# Mutating a minibinder against UPF0235 protein VR73_04485

The target was UPF0235 protein VR73_04485, from Gammaproteobacteria.

Target sequence: MYRASDTQTVSFVATDRGNLLLHCHIQPKASRDAIVGIHDGRLKVQVASPPLDGKANEQLIRFLAKTLGVAKSRVTLVRGHSSRFKTLLIDGLDRLPDDFPCQP

Starting binder sequence: SLPMRAVKNFLKYQPDNYKVMKKKGLSKKQAKEVLKKAKKYFKEHPEEVEKYGEGAEDEIQEIIENKIDELVKEALQ

Here is the predicted structure of the unmutated complex.
């Protein structure tokens, strides 16, 4: 349901019933949190955290919420909990903000 | 094994799984049942993940999540 089964993602963003989905490729152990571009149709996001675990996911959620200008509670990791390929759902957004660092 | 460890770790992070399943329309009881069935499935069919070698962690995660999605659909019928 949170993955578009027939649609190859041309961009890293999709909508689902008034919510925004971000399809991400996570690069852990970076020197800082940063959005660094698009790679293979996914938003490439560096996180400054130890090896992938629950702390890395919490840090990703905090970073994306701050970048999107939304409360952290509106951001849910819905797929890829233990994978570099993660999908995040943002409640109540139907488009990226104009000031988001990377546009589809 | 390394693949079965990945299954165990995914299923151990219940708070995130419940939040996701609640958004899909499952009750707390249904979500617990889905996770229990998933654990049972991979215990009974370890070959589904153990056929993958080193460097296949992302593929193994996809298999686990696809099975969870299947069980969620069954729970909502």

All structures here were computed, so every effect on binding is a prediction rather than a measurement.

## Binder helices 1, 2 and 5 and the loops

The first variant made Y13F+K19H+D58E in a loop, helix 2 and helix 5 of the starting binder. That binder served as the template, meaning the best design so far, but it had no reliable placement on the target, so its contacts were unknown. The variant ranked worse. It could not be placed either, leaving no structural explanation.

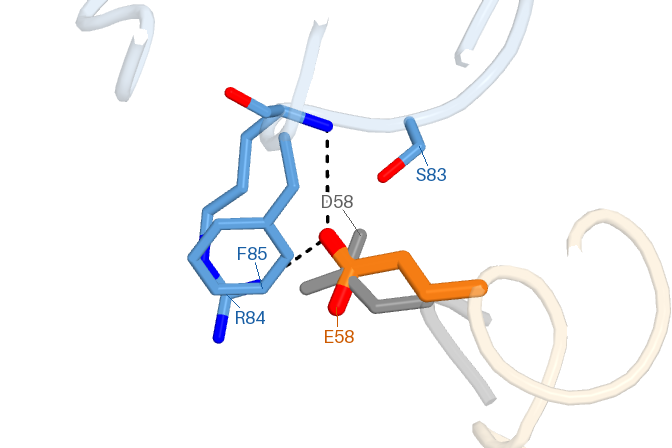
Binder mutation D58E is shown with target S83, R84 and F85, with the old side chain gray, the new one orange and target residues blue. Each close-up shows one of several predicted models, with close polar atoms joined by dashes; the discussion ignores those that don't recur across predictions.

F10M+E65I exchanged an aromatic ring in helix 1 for a flexible chain and an acid in helix 5 for a branched hydrocarbon. Computed binding went down, and the binding mode remained unresolved.

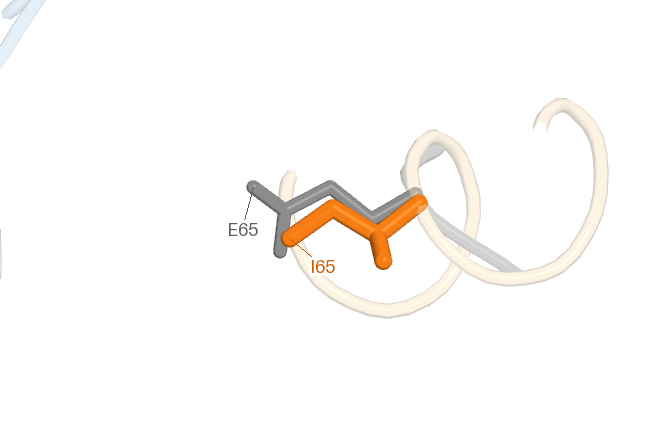
Binder mutation E65I is shown with the old binder laid onto the new pose and no target residue near enough to draw.

Y13D+K19R+D58N added an acid to the binder's loop, kept the positive charge at position 19 and neutralized position 58. The combination was expected to hurt. Again, there were no trustworthy contacts to interpret.

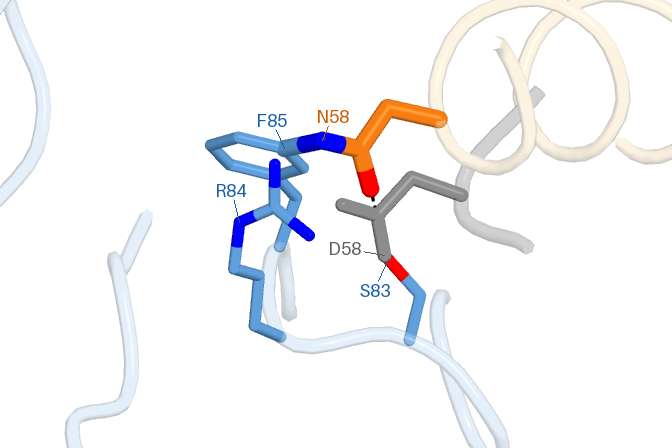
Binder mutation D58N is shown with target S83, R84 and F85.

D58N+Q61L+E62Q removed two negative charges from helix 5 and put a hydrophobic side chain between those sites. This variant ranked worse than the template, and its position on the target stayed uncertain.

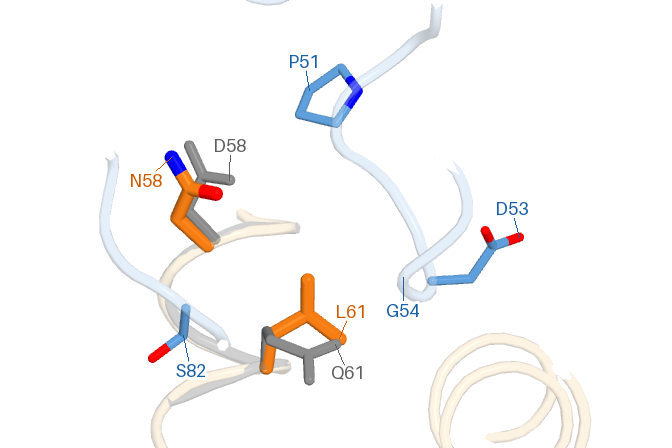
Binder mutations D58N+Q61L are shown with target P51, D53, G54 and S82, with the old binder laid onto the new pose.

L2N+K23I+Q61D made the binder's N-terminal loop more polar, replaced a helix 2 lysine with a hydrophobic residue and put a short acid in helix 5. Computed binding went up sharply, and this variant became the template.

The binder now had a well-defined pose. Its D61 lay against target G80, S82 and S83 and hydrogen-bonded to the backbone of H81 and S82. Binder I23 rested on target T76, while N2 made no lasting contact. A carboxylate suits a loop's exposed backbone NH groups, and isoleucine can cover threonine's methyl group. Q61D and K23I were thus the likelier contributors, although neither was tested alone.

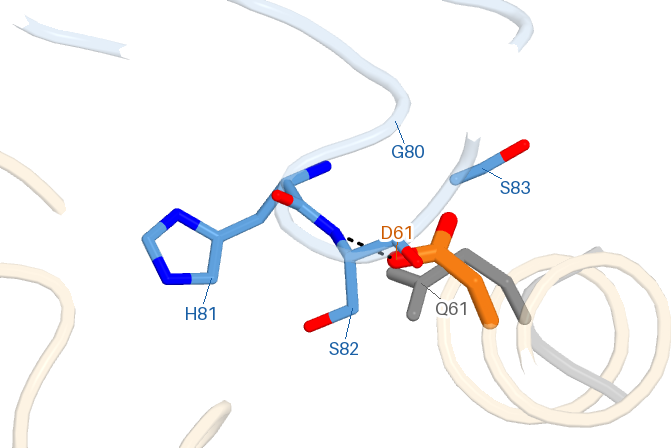
Binder mutation Q61D is shown with target G80, H81, S82 and S83.

## In and around the target's G80–S83 loop

D61G+E65L removed the aspartate that held this loop and replaced binder E65, which leaned on target R79 and hydrogen-bonded to the G80 backbone. The modelled interaction got much weaker, and the binder lost its defined placement. Neither replacement offers side-chain hydrogen bonds, which probably left the loop without its polar partners.

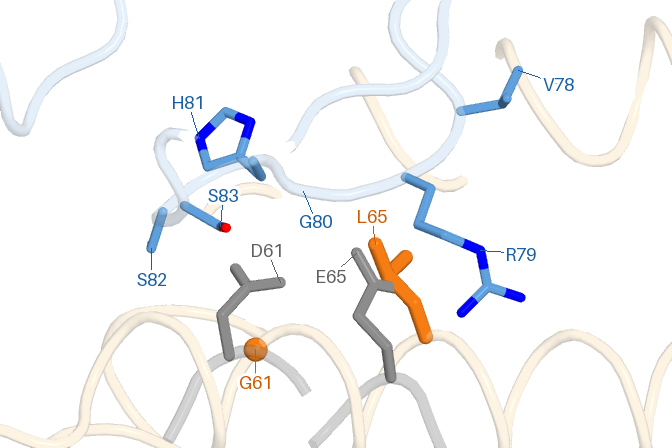
Binder mutations D61G+E65L are shown with target V78 through S83.

F10K+D16Y+N66Y altered three helices. In the template, F10 sat against target H81, D16 had no persistent contact and N66 hydrogen-bonded to target R79. The variant ranked far worse and could not be placed reliably. Losing the aromatic contact or crowding R79 with tyrosine might have been responsible, but the effects could not be separated.

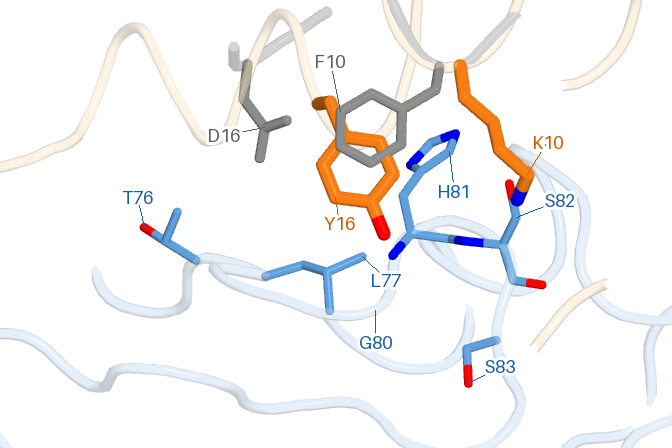
Binder mutations F10K+D16Y are shown with target T76, L77 and G80 through S83, with the variant laid onto the earlier design's pose.

A6I enlarged a helix 1 alanine that had no consistent contact with the target. The modelled interaction got stronger, and the mutation joined the template. The isoleucine only grazed target S82, which explained little. It may have filled space at the interface edge or steadied the binder's own helices.

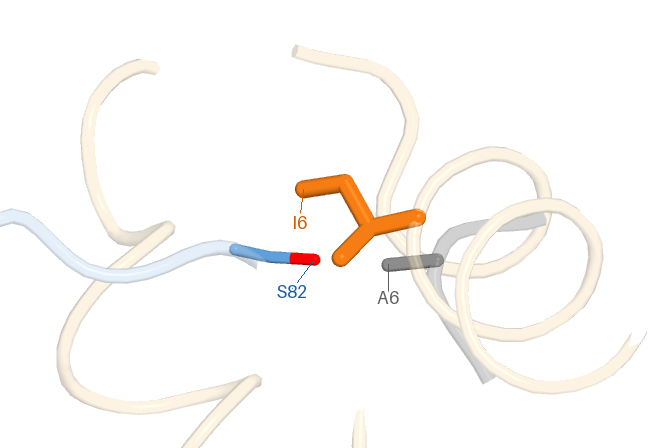
Binder mutation A6I is shown with target S82.

D61E added one methylene to the binder acid that nestled against target G80 through S83. Computed binding went down steeply, and no dependable pose remained. Because the charge was unchanged, this single mutation pointed to geometry: glutamate was probably too long to present its carboxylate to the same backbone groups.

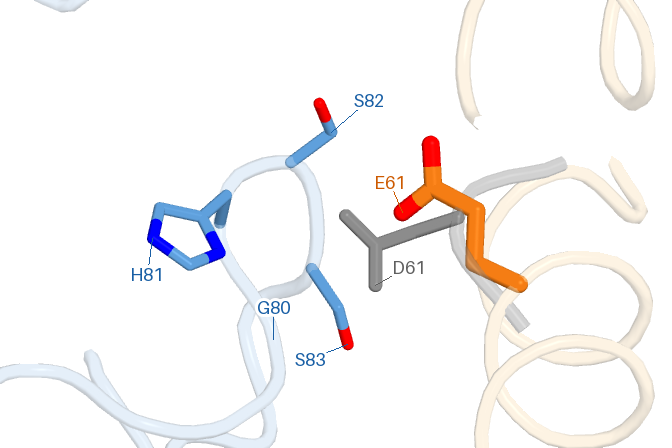
Binder mutation D61E is shown with target G80, H81, S82 and S83.

## Helix 5 and the target's arginines

K37E+E62N+N66D reversed a charge in helix 3 and shifted an acid one turn along helix 5. Binder K37 had no regular target partner, whereas E62 formed a salt bridge with target R79 and N66 hydrogen-bonded to it. The set was expected to hurt. Binder N62 only brushed target R3 and R79, D66 formed salt bridges with both, and E37 remained unengaged. With contacts both lost and gained, the cause was unclear.

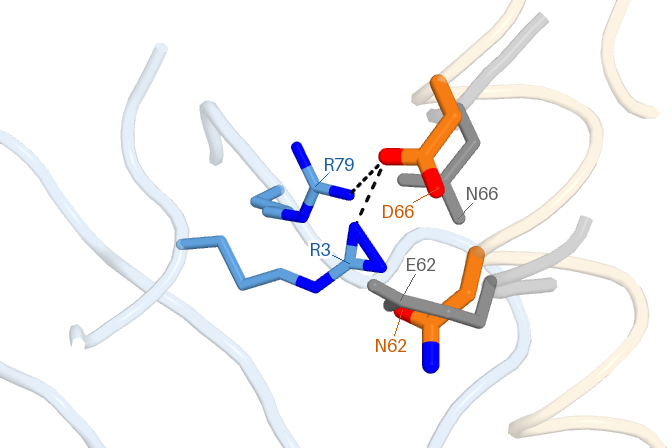
Binder mutations E62N+N66D are shown with target R3 and R79.

E57D+D58N+N66P changed binder E57, which skimmed target S82, and N66, a partner of target R79. Between them, binder D58 had hydrogen-bonded to target S83 and the R84 backbone, paired with R84's charge and lain against F85. The variant ranked far worse, with no credible placement. Proline may have distorted helix 5, and neutralizing D58 would have removed its salt bridge.

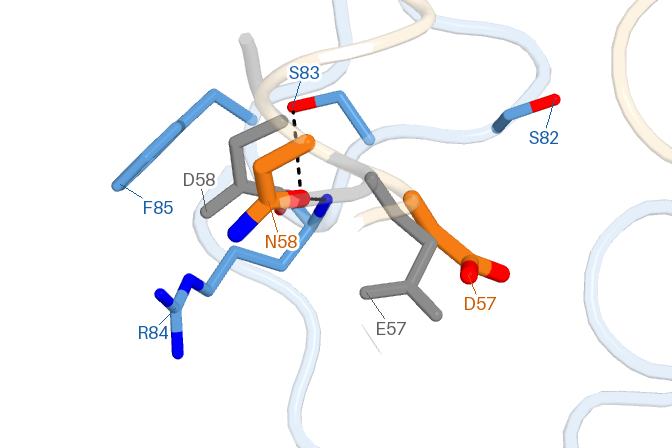
Binder mutations E57D+D58N are shown with target S82, S83, R84 and F85.

E62N+I63V neutralized an acid paired with target R79 and trimmed a neighboring binder isoleucine that had no stable target contact. The modelled interaction got weaker. Binder N62 hydrogen-bonded to R79 and V63 gained no partner, so losing the charge pair was a plausible cause.

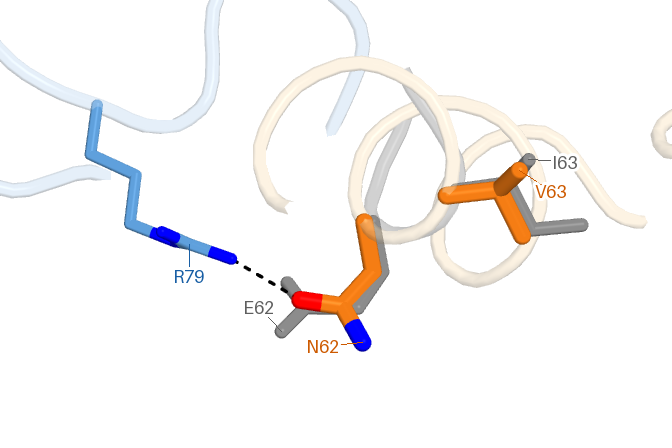
Binder mutations E62N+I63V are shown with target R79.

E62N+I64M combined the same replacement with a change to another binder isoleucine lacking a target partner. Computed binding went down. Again a hydrogen bond replaced the salt bridge to target R79, and M64 added no contact. The repetition suggested that R79 favored an acid nearby, although altered packing within the binder could have mattered in both variants.

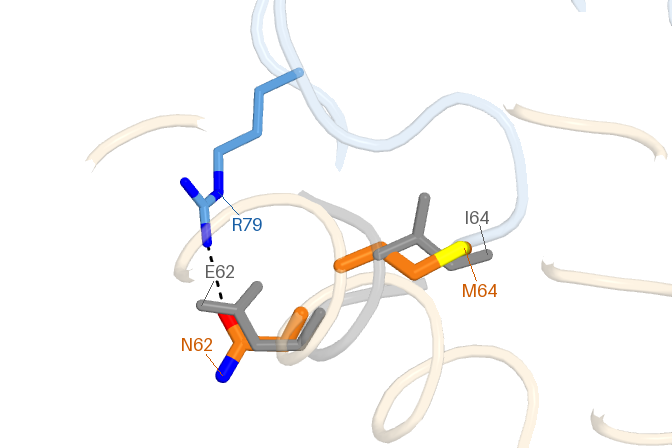
Binder mutations E62N+I64M are shown with target R79.

## Contacts with target D53, H81 and R79

N9Q lengthened a helix 1 amide that lightly touched target D53 and H81. It ranked worse, even though binder Q9 formed a hydrogen bond to D53. The contacts did not explain this, but an exposed hydrogen bond may not repay the cost of displacing water and ordering a longer side chain.

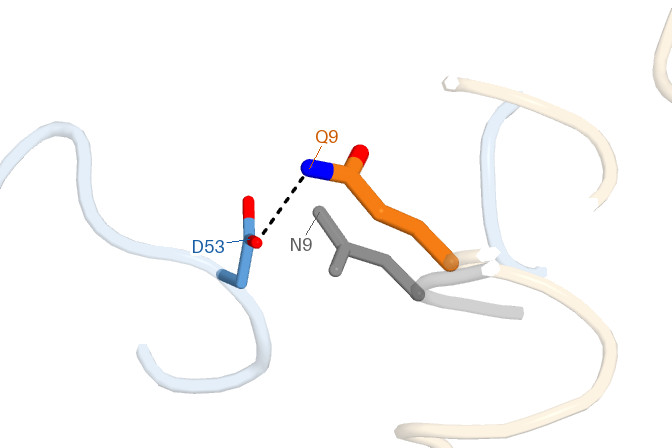
Binder mutation N9Q is shown with target D53.

F10H+E62M replaced the ring resting on target H81 and the glutamate paired with target R79. The pair was expected to hurt. Binder H10 still lay against H81, but M62 made no sustained contact. The missing salt bridge was again a likely cause, though the more polar ring may have contributed.

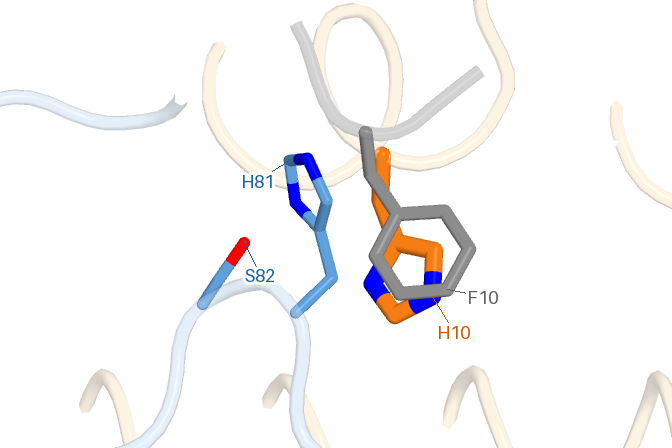
Binder mutation F10H is shown with target H81 and S82.

E62N+N66D changed the binder's salt-bridging glutamate and hydrogen-bonding asparagine, both partners of target R79. Computed binding went up, and the variant became the template. Binder N62 hydrogen-bonded to R79, while D66 formed salt bridges with both target R3 and R79. Elsewhere, the binder's I23 backbone gained a hydrogen bond to target R17, K24 settled against target M1, and D69 hydrogen-bonded to the M1 backbone.

An acid reaching two arginines probably more than repaid the loss of E62. The earlier K37E+E62N+N66D differed only by K37E, which implicated that charge reversal in its poorer ranking, perhaps through long-range electrostatics or an effect on the binder's fold.

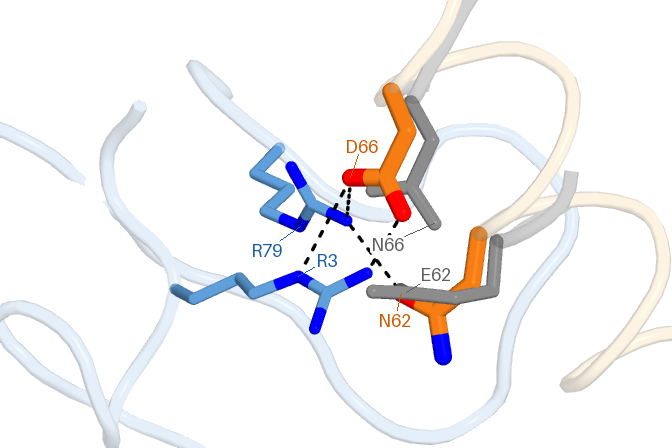
Binder mutations E62N+N66D are shown with target R3 and R79.

## The whole interface

The best design carried L2N+A6I+K23I+Q61D+E62N+N66D. It ranked far better than the starting binder and had a confidently predicted interface.

Final binder sequence: SNPMRIVKNFLKYQPDNYKVMKIKGLSKKQAKEVLKKAKKYFKEHPEEVEKYGEGAEDEIDNIIEDKIDELVKEALQ

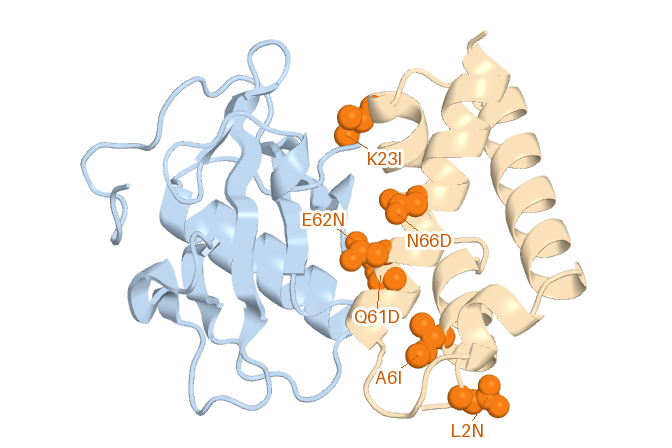
The final complex is shown with the target pale blue, the binder pale orange and side chains that differ from the start as orange spheres.

The predictions favored an acidic face on binder helix 5. The clearest preference was for aspartate at position 61, against the backbone of the target's G80–S83 loop. On either side, binder D58 engaged target S83 through F85 and binder E65 engaged R79 and G80, although neither was mutated alone. Further along, binder N62, D66 and D69 surrounded target R79, with D66 also reaching R3.

The favored design also supplied hydrophobic contacts: binder F10 on target H81, V20 on target V78, and I23 on target Y2 and T76. Binder K19 added hydrogen bonds to target T76 and the S73 backbone, and isoleucine was preferred over alanine at binder position 6.

The predictions argued against lengthening binder D61 or N9, reversing the charge of K37, and removing the acid at 62 without supplying one at 66. Variants with proline or tyrosine at 66, or lacking the acid at 58 or 65, also ranked worse, though always alongside other mutations.